Q: The target is the RNA chaperone Hfq from Bacillus: MGRNVMELQTKILDEIMNSKKEIELILVNGFRMKGTIEGHDKFSIVFKSNGNQQMIFKHAISTIVR

The starting antibody Fv is: VH: QVQLQESGAGLVKPSETLSLTCGVAGGSISGYFWSWIRQPPGKGLEWIGEIYGSDNIFYNPSLKSRVTISVDTSKSQFSLKLSSVTAADTAVYYCARGGGEGISSSAFDYWGQGTLVTVSS VL: DIQMTQSPSILSASVGDRVTITCRASQSIFDFLAWYQQKPGKAPTLVIYDASKLASGVPSRFSGTESGTEFTLTISSLQPDDFATYYCQQGKSVPYTFGQGTKLEIK

Folding the sequences together gives this model.
Amino acid sequence: MGRNVMELQTKILDEIMNSKKEIELILVNGFRMKGTIEGHDKFSIVFKSNGNQQMIFKHAISTIVR
Amino acid sequence: QVQLQESGAGLVKPSETLSLTCGVAGGSISGYFWSWIRQPPGKGLEWIGEIYGSDNIFYNPSLKSRVTISVDTSKSQFSLKLSSVTAADTAVYYCARGGGEGISSSAFDYWGQGTLVTVSS
Amino acid sequence: DIQMTQSPSILSASVGDRVTITCRASQSIFDFLAWYQQKPGKAPTLVIYDASKLASGVPSRFSGTESGTEFTLTISSLQPDDFATYYCQQGKSVPYTFGQGTKLEIK
């Protein structure tokens, strides 16, 4: 059950990253960002926004709008 | 093509609960943020909250203790409940869609016509 | 909360004029800025999103620009249909907040 969710999440993140499209990232505190996913692992993503890369923990992410 | 329509009682007594429903026609409710926004007569706009799906909800902190927003996808509707109302809650209430099709999700590209709710004893 | 301050509160102008309405954010909102037009008794309608992008069906005489935390809505040649109240709105962070409005009136 949890393994299938992580596999789907990884697949979606890979699709977004490979597309190189700018997406909207909405954090759990309601903060919005526009940028690209540059990498991800089990617990985090690397997000490039306004020329800056930052690591964002997945638990801080509410929604990804493609 | 997408049309939003607010419905509910236009008169609510103080201390009671304001309850509104927004019907969504001509488009899918899934995949968009949906907001409630209000405007006291002759005054500016105040965002109340938004919902995405059934569980992804943000509320204006100023109203958070009194507000509930929910979605019924089978009826293509989303709803607002605002408890413990006072005269300060008298306003035109709008439902609105967060942008889609290349528009930022926090810009409101479709609005309902608005419905006046008066809180009066 | 991010405060949005509009100026002027009231703007009198004639058909054919170039008009400019300004909105300032209390902190950086990047391009998460929208402009709305509202006529009496009607809902707001989206004019500009992402600070400078024209919403569908909006005439090209409308434009938006940004410089830091200042945002400008410009109508290049005012038409009778443009007399309305205009609001800016930040969409960077909840709660989303609106400017107090600019009423554009016929001179």

A: All structures and binding outcomes here are computed predictions, not measurements.

Q: Numbering each chain sequentially, would a light Asp50Gln/Lys92Trp candidate lose grip on the target?

A: Yes, its predicted grip loosens, so the start remains the baseline. Light Asp50 forms a salt bridge with target Lys34, while light Lys92 lies against target Phe31 and hydrogen-bonds to the backbone of target Arg32. The candidate cannot be placed reliably, so its contacts are unknown. Lost charge pairing or tryptophan's bulk could be responsible.

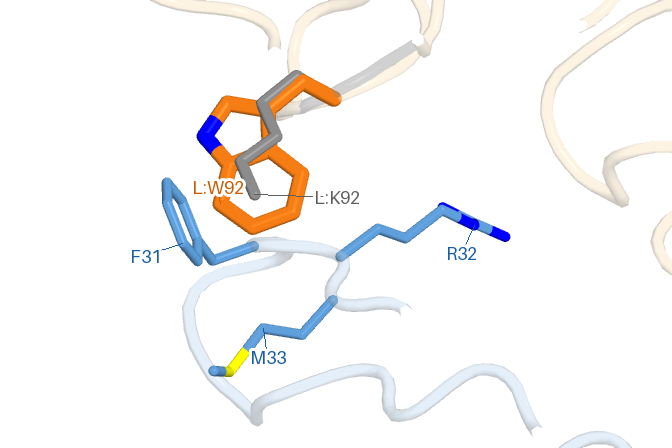
Light Lys92Trp overlaid on the starting pose, with the old side chain gray, the new one orange, and target Phe31, Arg32 and Met33 blue. The close-ups each come from a single predicted structure, whose polar contacts are dashed; the description keeps to bonds found in a majority of the models.

Q: How should light Phe30Asp/Tyr96Trp rank against the baseline?

A: Above it in predicted binding, and both substitutions carry forward. Light position 30 trades packing against target Asn50 for a hydrogen bond, which suits an amide partner. Light position 96 does the reverse with target Arg32, whose flat, charged end can lie well against an aromatic ring. Elsewhere, heavy Phe33 shifts from target Thr63 to Val65, heavy Ser106 leaves target Arg32, and light Val94 loses its backbone bond to target Gly30. Either substitution could supply the gain.

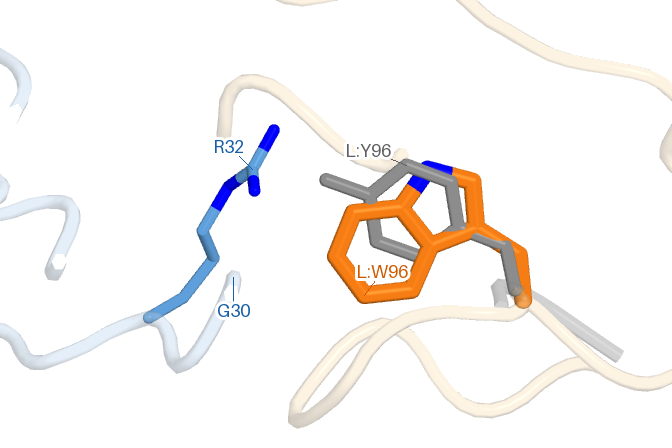
Light Tyr96Trp beside target Gly30 and Arg32.

Q: Would heavy Ser105His with light Asp50Tyr tighten or loosen the grip?

A: Loosen it, by prediction. Heavy Ser105, in CDR-H3, hydrogen-bonds to target Glu24 and Arg32, and light Asp50 pairs with target Lys34. No dependable pose emerges, but rings may fit poorly where these short polar side chains sit.

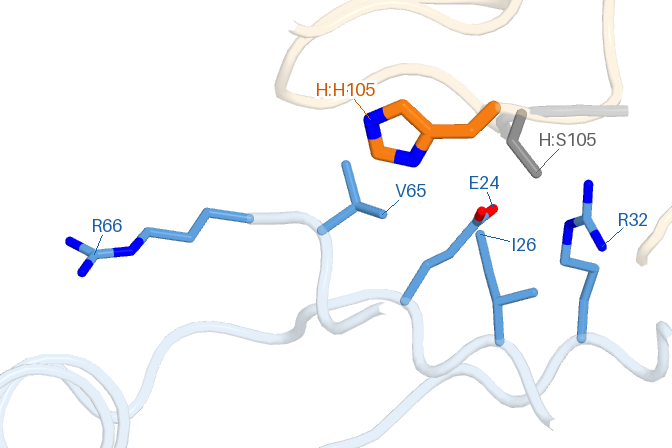
Heavy Ser105His near target Glu24, Ile26 and Arg32.

Q: Would light Asp31Pro/Gly91Val lose grip?

A: Yes, the modelled grip loosens greatly. Light Asp31 makes a second salt bridge to target Lys34, and light Gly91 only grazes target Arg32. The new arrangement is uncertain. Besides removing a charge, proline may distort CDR-L1, while valine may crowd CDR-L3.

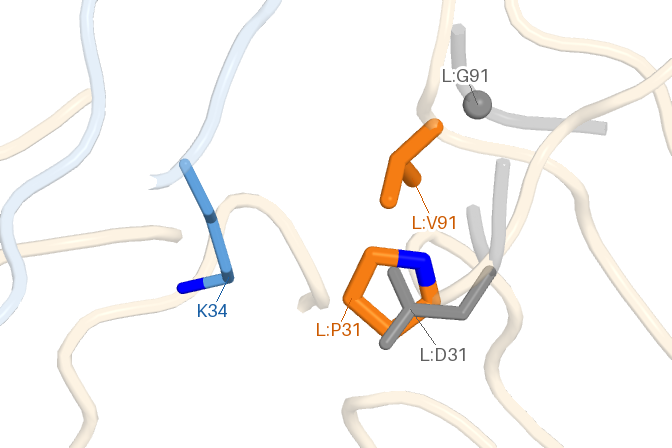
Light Asp31Pro/Gly91Val with target Lys34.

Q: Where does heavy Ser105Tyr with light Asp31Tyr rank?

A: Far below the baseline in predicted binding. The substitutions replace the serine that bonds to target Glu24 and Arg32 and an acidic partner of target Lys34. Crowding by the tyrosines is plausible, though there is no trustworthy pose to show it.

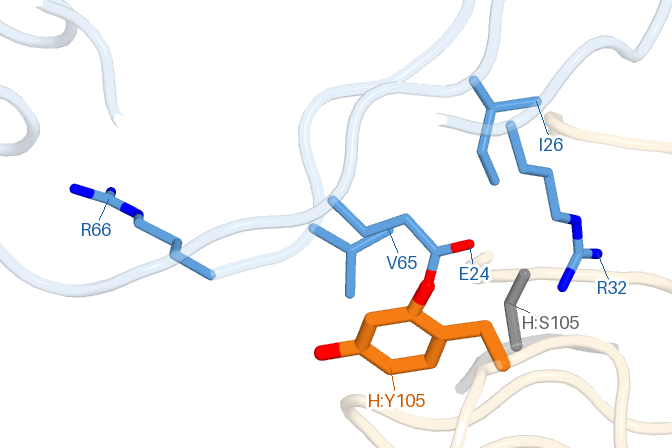
Heavy Ser105Tyr near target Glu24, Ile26 and Arg32.

Q: Would light Lys92Gln/Ser93Leu tighten or loosen the grip?

A: Tighten it, as computed, making this the new baseline. In CDR-L3, Gln92 keeps the hydrogen bonds to the backbone of target Arg32 and restores a contact with target Phe31 that lysine no longer makes in the preceding baseline. Light Leu93 meets the same ring as serine does, but offers more nonpolar surface. Better coverage of that ring by either or both probably helps.

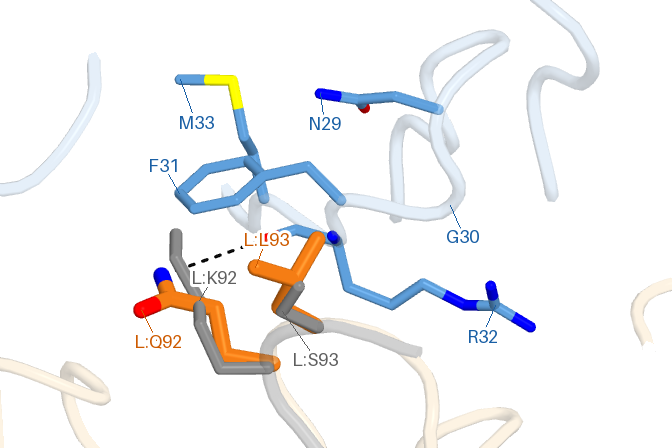
Light Lys92Gln/Ser93Leu along target Gly30, Phe31 and Arg32.

Q: If light Phe32Met/Leu93Gln were made, would it lose grip?

A: Yes, it is expected to hold less tightly. Light Met32 still touches target Arg32, Met33 and Lys34, and light Gln93 still meets target Phe31, but light Gln92 loses one hydrogen bond to the target backbone. A flexible chain replacing a flat ring, or an amide replacing leucine, may also pack less well.

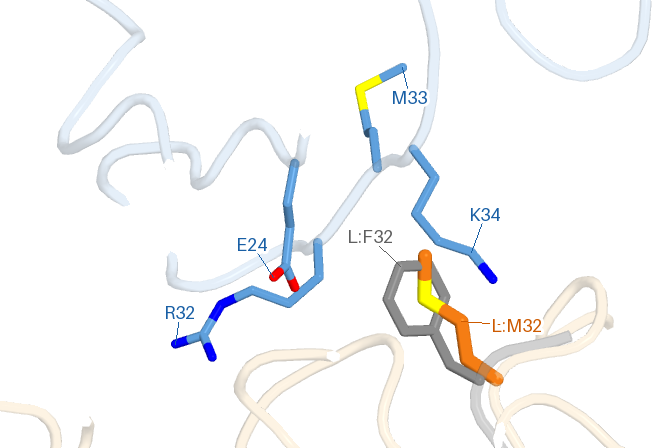
Light Phe32Met against target Arg32, Met33 and Lys34.

Q: How does light Phe32Met/Leu93Ser compare with the baseline?

A: Its predicted binding ranks lower. Methionine again keeps the ring's partners, and light Gln92 loses the same bond, while light Ser93 only brushes target Gly30 and Phe31. The repetition casts suspicion on methionine, but both candidates also give up leucine.

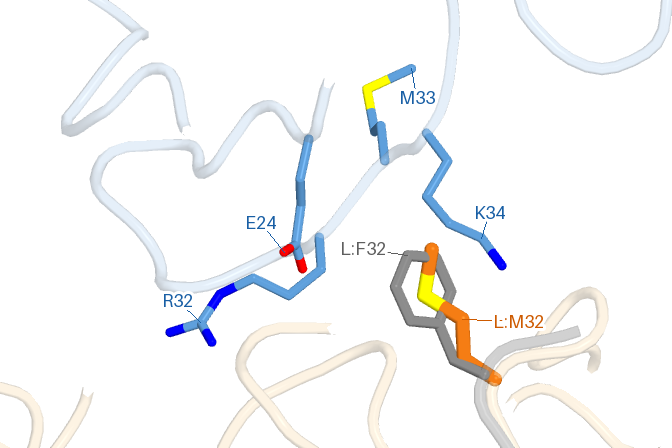
Light Phe32Met with target Glu24, Arg32, Met33 and Lys34.

Q: Would heavy Tyr52Ser with light Trp96Phe tighten or loosen the hold?

A: Tighten it, the prediction says, and both join the baseline. Heavy Tyr52 rests on target Thr63, whereas serine makes no lasting contact. Light Phe96 stays against target Arg32, and heavy Phe58 regains a contact with target Ile26 seen in the start. Smaller side chains may let the surfaces settle together, though the contacts do not clearly explain the gain.

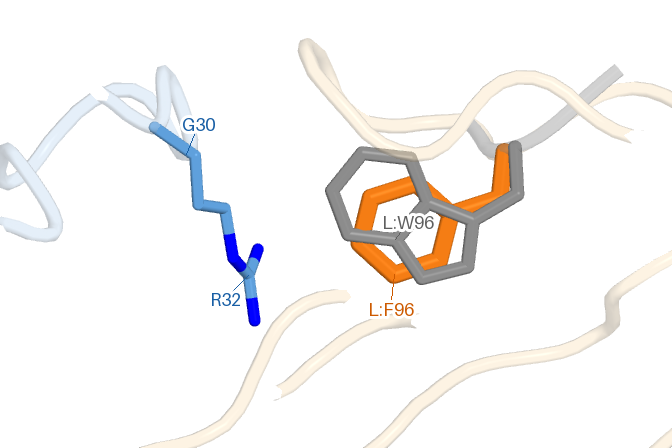
Light Trp96Phe beside target Gly30 and Arg32.

Q: Would heavy Ser105Asn with light Asp50Thr lose grip?

A: Yes, its computed grip weakens. Heavy Asn105 still hydrogen-bonds to target Glu24 and Arg32, but the backbone bond to that glutamate disappears. Neutral light Thr50 scarcely reaches target Lys34, where aspartate forms a salt bridge. Either loss could matter.

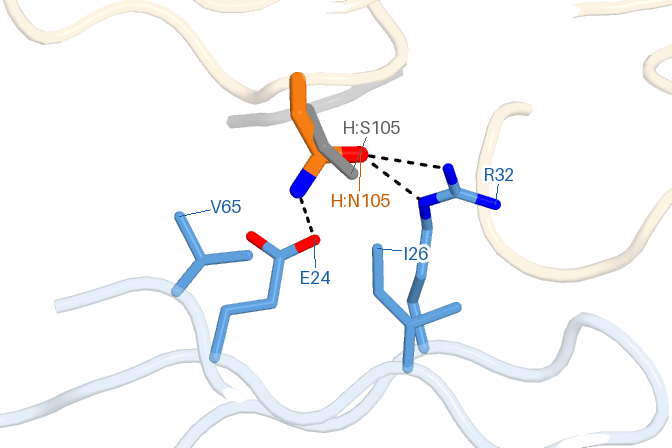
Heavy Ser105Asn near target Glu24, Ile26 and Arg32.

Q: How should heavy Phe58Tyr with light Phe96Tyr be ranked?

A: Below the baseline in modelled binding. Heavy Phe58, in CDR-H2, covers target Ile26, Val28 and Gly30. Tyrosine loses the isoleucine contact but hydrogen-bonds to target Ser62 and the backbone of target Leu27 and Val28. Light Tyr96 keeps its packing and adds a bond to target Arg32. Burying a hydroxyl means stripping away its water, a cost these new bonds may not repay.

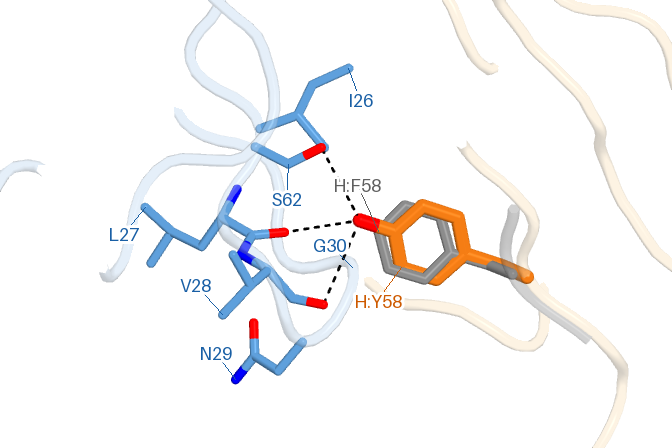
Heavy Phe58Tyr among target Ile26, Leu27, Val28, Gly30 and Ser62.

Q: Would light Asp31Ser/Phe32Trp tighten or loosen the grip?

A: Likely neither: predicted binding is about level, and the baseline stays. Light Ser31 gives up the salt bridge to target Lys34. Light Trp32 keeps phenylalanine's contacts and also reaches target Glu24, while heavy Ser106 returns to target Arg32. Added packing may offset the lost charge, or both changes may matter little.

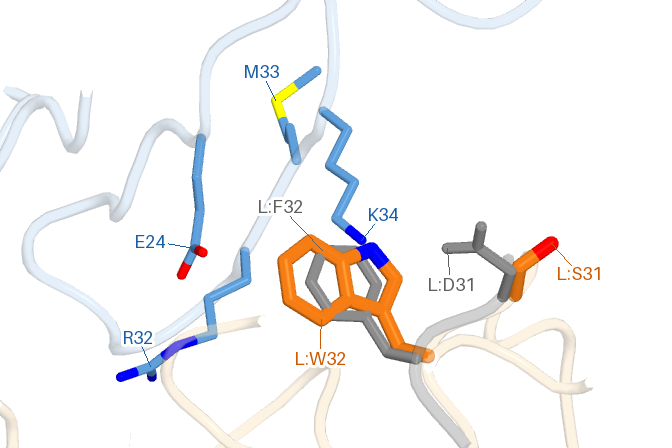
Light Asp31Ser/Phe32Trp with target Glu24, Arg32, Met33 and Lys34.

Q: Would a light Asp30Phe/Phe32Met candidate lose grip?

A: Yes, a looser grip is predicted. Light position 30 goes back from hydrogen bonding with target Asn50 to simply resting against it. Light Met32 keeps target Arg32 and Lys34 but loses target Met33. This fits the earlier hints favoring aspartate and a ring at these respective positions, without isolating either.

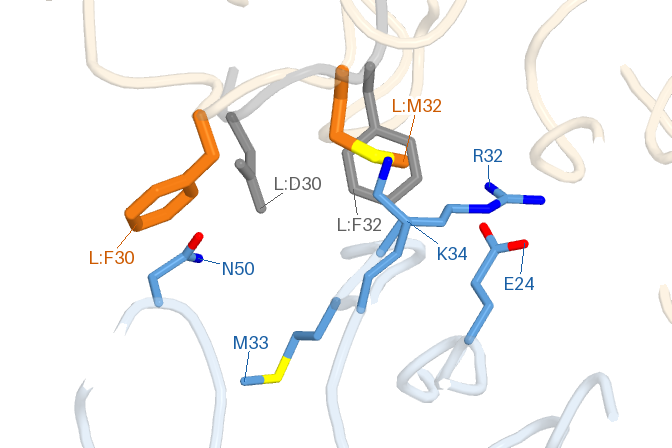
Light Asp30Phe/Phe32Met with target Arg32, Met33, Lys34 and Asn50.

Q: Where does heavy Phe33Asn/Glu50Arg stand against the baseline?

A: Far below it in expected binding. Heavy Phe33 covers the nonpolar target residues Ile26 and Val65, and heavy Glu50 forms a salt bridge with target Arg32. The candidate's placement is unresolved, but asparagine probably suits that patch poorly, and arginine would bring two positive charges together.

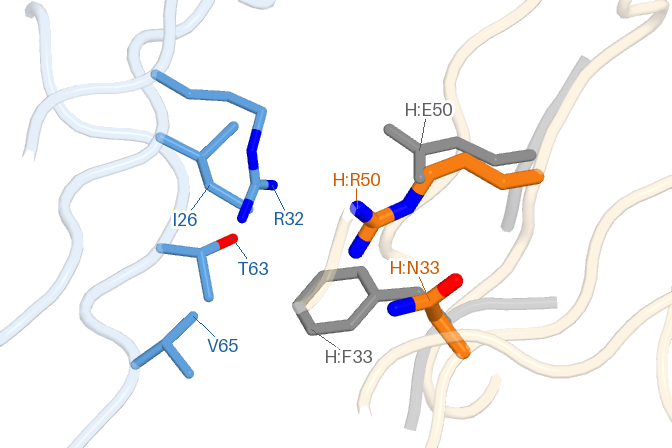
Heavy Phe33Asn/Glu50Arg near target Ile26, Arg32, Thr63 and Val65.

Q: Would heavy Ser105Gly with light Leu93Val tighten or loosen the grip?

A: Loosen it sharply, according to the prediction. Heavy Gly105 keeps the backbone bond to target Glu24 but lacks the hydroxyl that bonds to target Glu24 and Arg32. Light Val93 still touches target Phe31. New contacts from heavy Phe58 to target Asn29 and heavy Ser104 to target Glu24 do not compensate. The missing hydroxyl, a floppier loop and valine's shorter reach could all contribute.

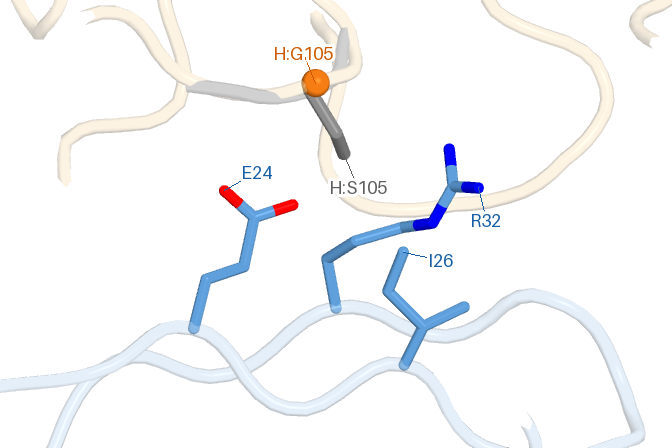
Heavy Ser105Gly near target Glu24, Ile26 and Arg32.

Q: Which design ranks best overall?

A: The one carrying heavy Tyr52Ser and light Phe30Asp/Lys92Gln/Ser93Leu/Tyr96Phe, which is predicted to bind far better than the start. Its sequence is: VH: QVQLQESGAGLVKPSETLSLTCGVAGGSISGYFWSWIRQPPGKGLEWIGEISGSDNIFYNPSLKSRVTISVDTSKSQFSLKLSSVTAADTAVYYCARGGGEGISSSAFDYWGQGTLVTVSS VL: DIQMTQSPSILSASVGDRVTITCRASQSIDDFLAWYQQKPGKAPTLVIYDASKLASGVPSRFSGTESGTEFTLTISSLQPDDFATYYCQQGQLVPFTFGQGTKLEIK

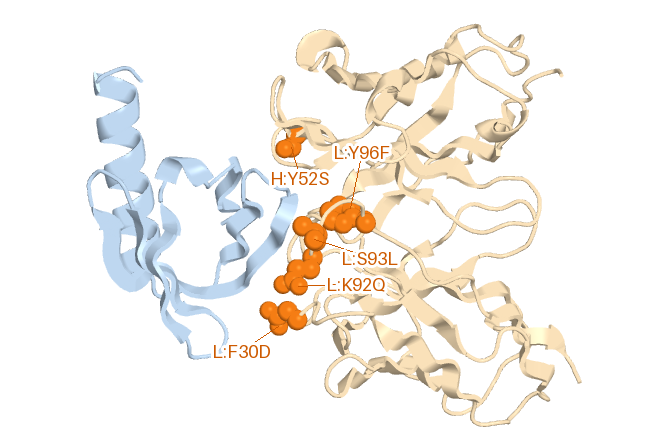
The final complex, with the target pale blue, the binder pale orange and the side chains that differ from the start as orange spheres.

Q: What does this target want from a binder?

A: Substitutions come in pairs here, so preferences at single positions are inferences. The predictions favor surrounding the target strand from Phe31 to Lys34. Target Arg32 takes acidic heavy Glu50, a plain aromatic ring at light 96, and the small hydroxyl of heavy Ser105, which also holds target Glu24. Target Lys34 pairs with light Asp50 and Asp31, although the latter can give way to serine alongside light Trp32. An aromatic at light 32 lies along the strand, light Gln92 bonds to its backbone, and light Leu93 covers target Phe31.

Around that strand, the predictions favor nonpolar rings at heavy 33 and 58 over target Ile26, Val28 and Val65, a small residue at heavy 52, and a hydrogen-bonding partner for target Asn50 at light 30. Heavy Asn56 bonds to target Ser62 and Thr63 but is never varied. They argue against enlarging or removing the side chain of heavy Ser105, neutralizing light Asp50, reversing the charge of heavy Glu50, placing methionine at light 32, combining proline at light 31 with valine at light 91, and adding hydroxyls to the rings at heavy 58 and light 96 together.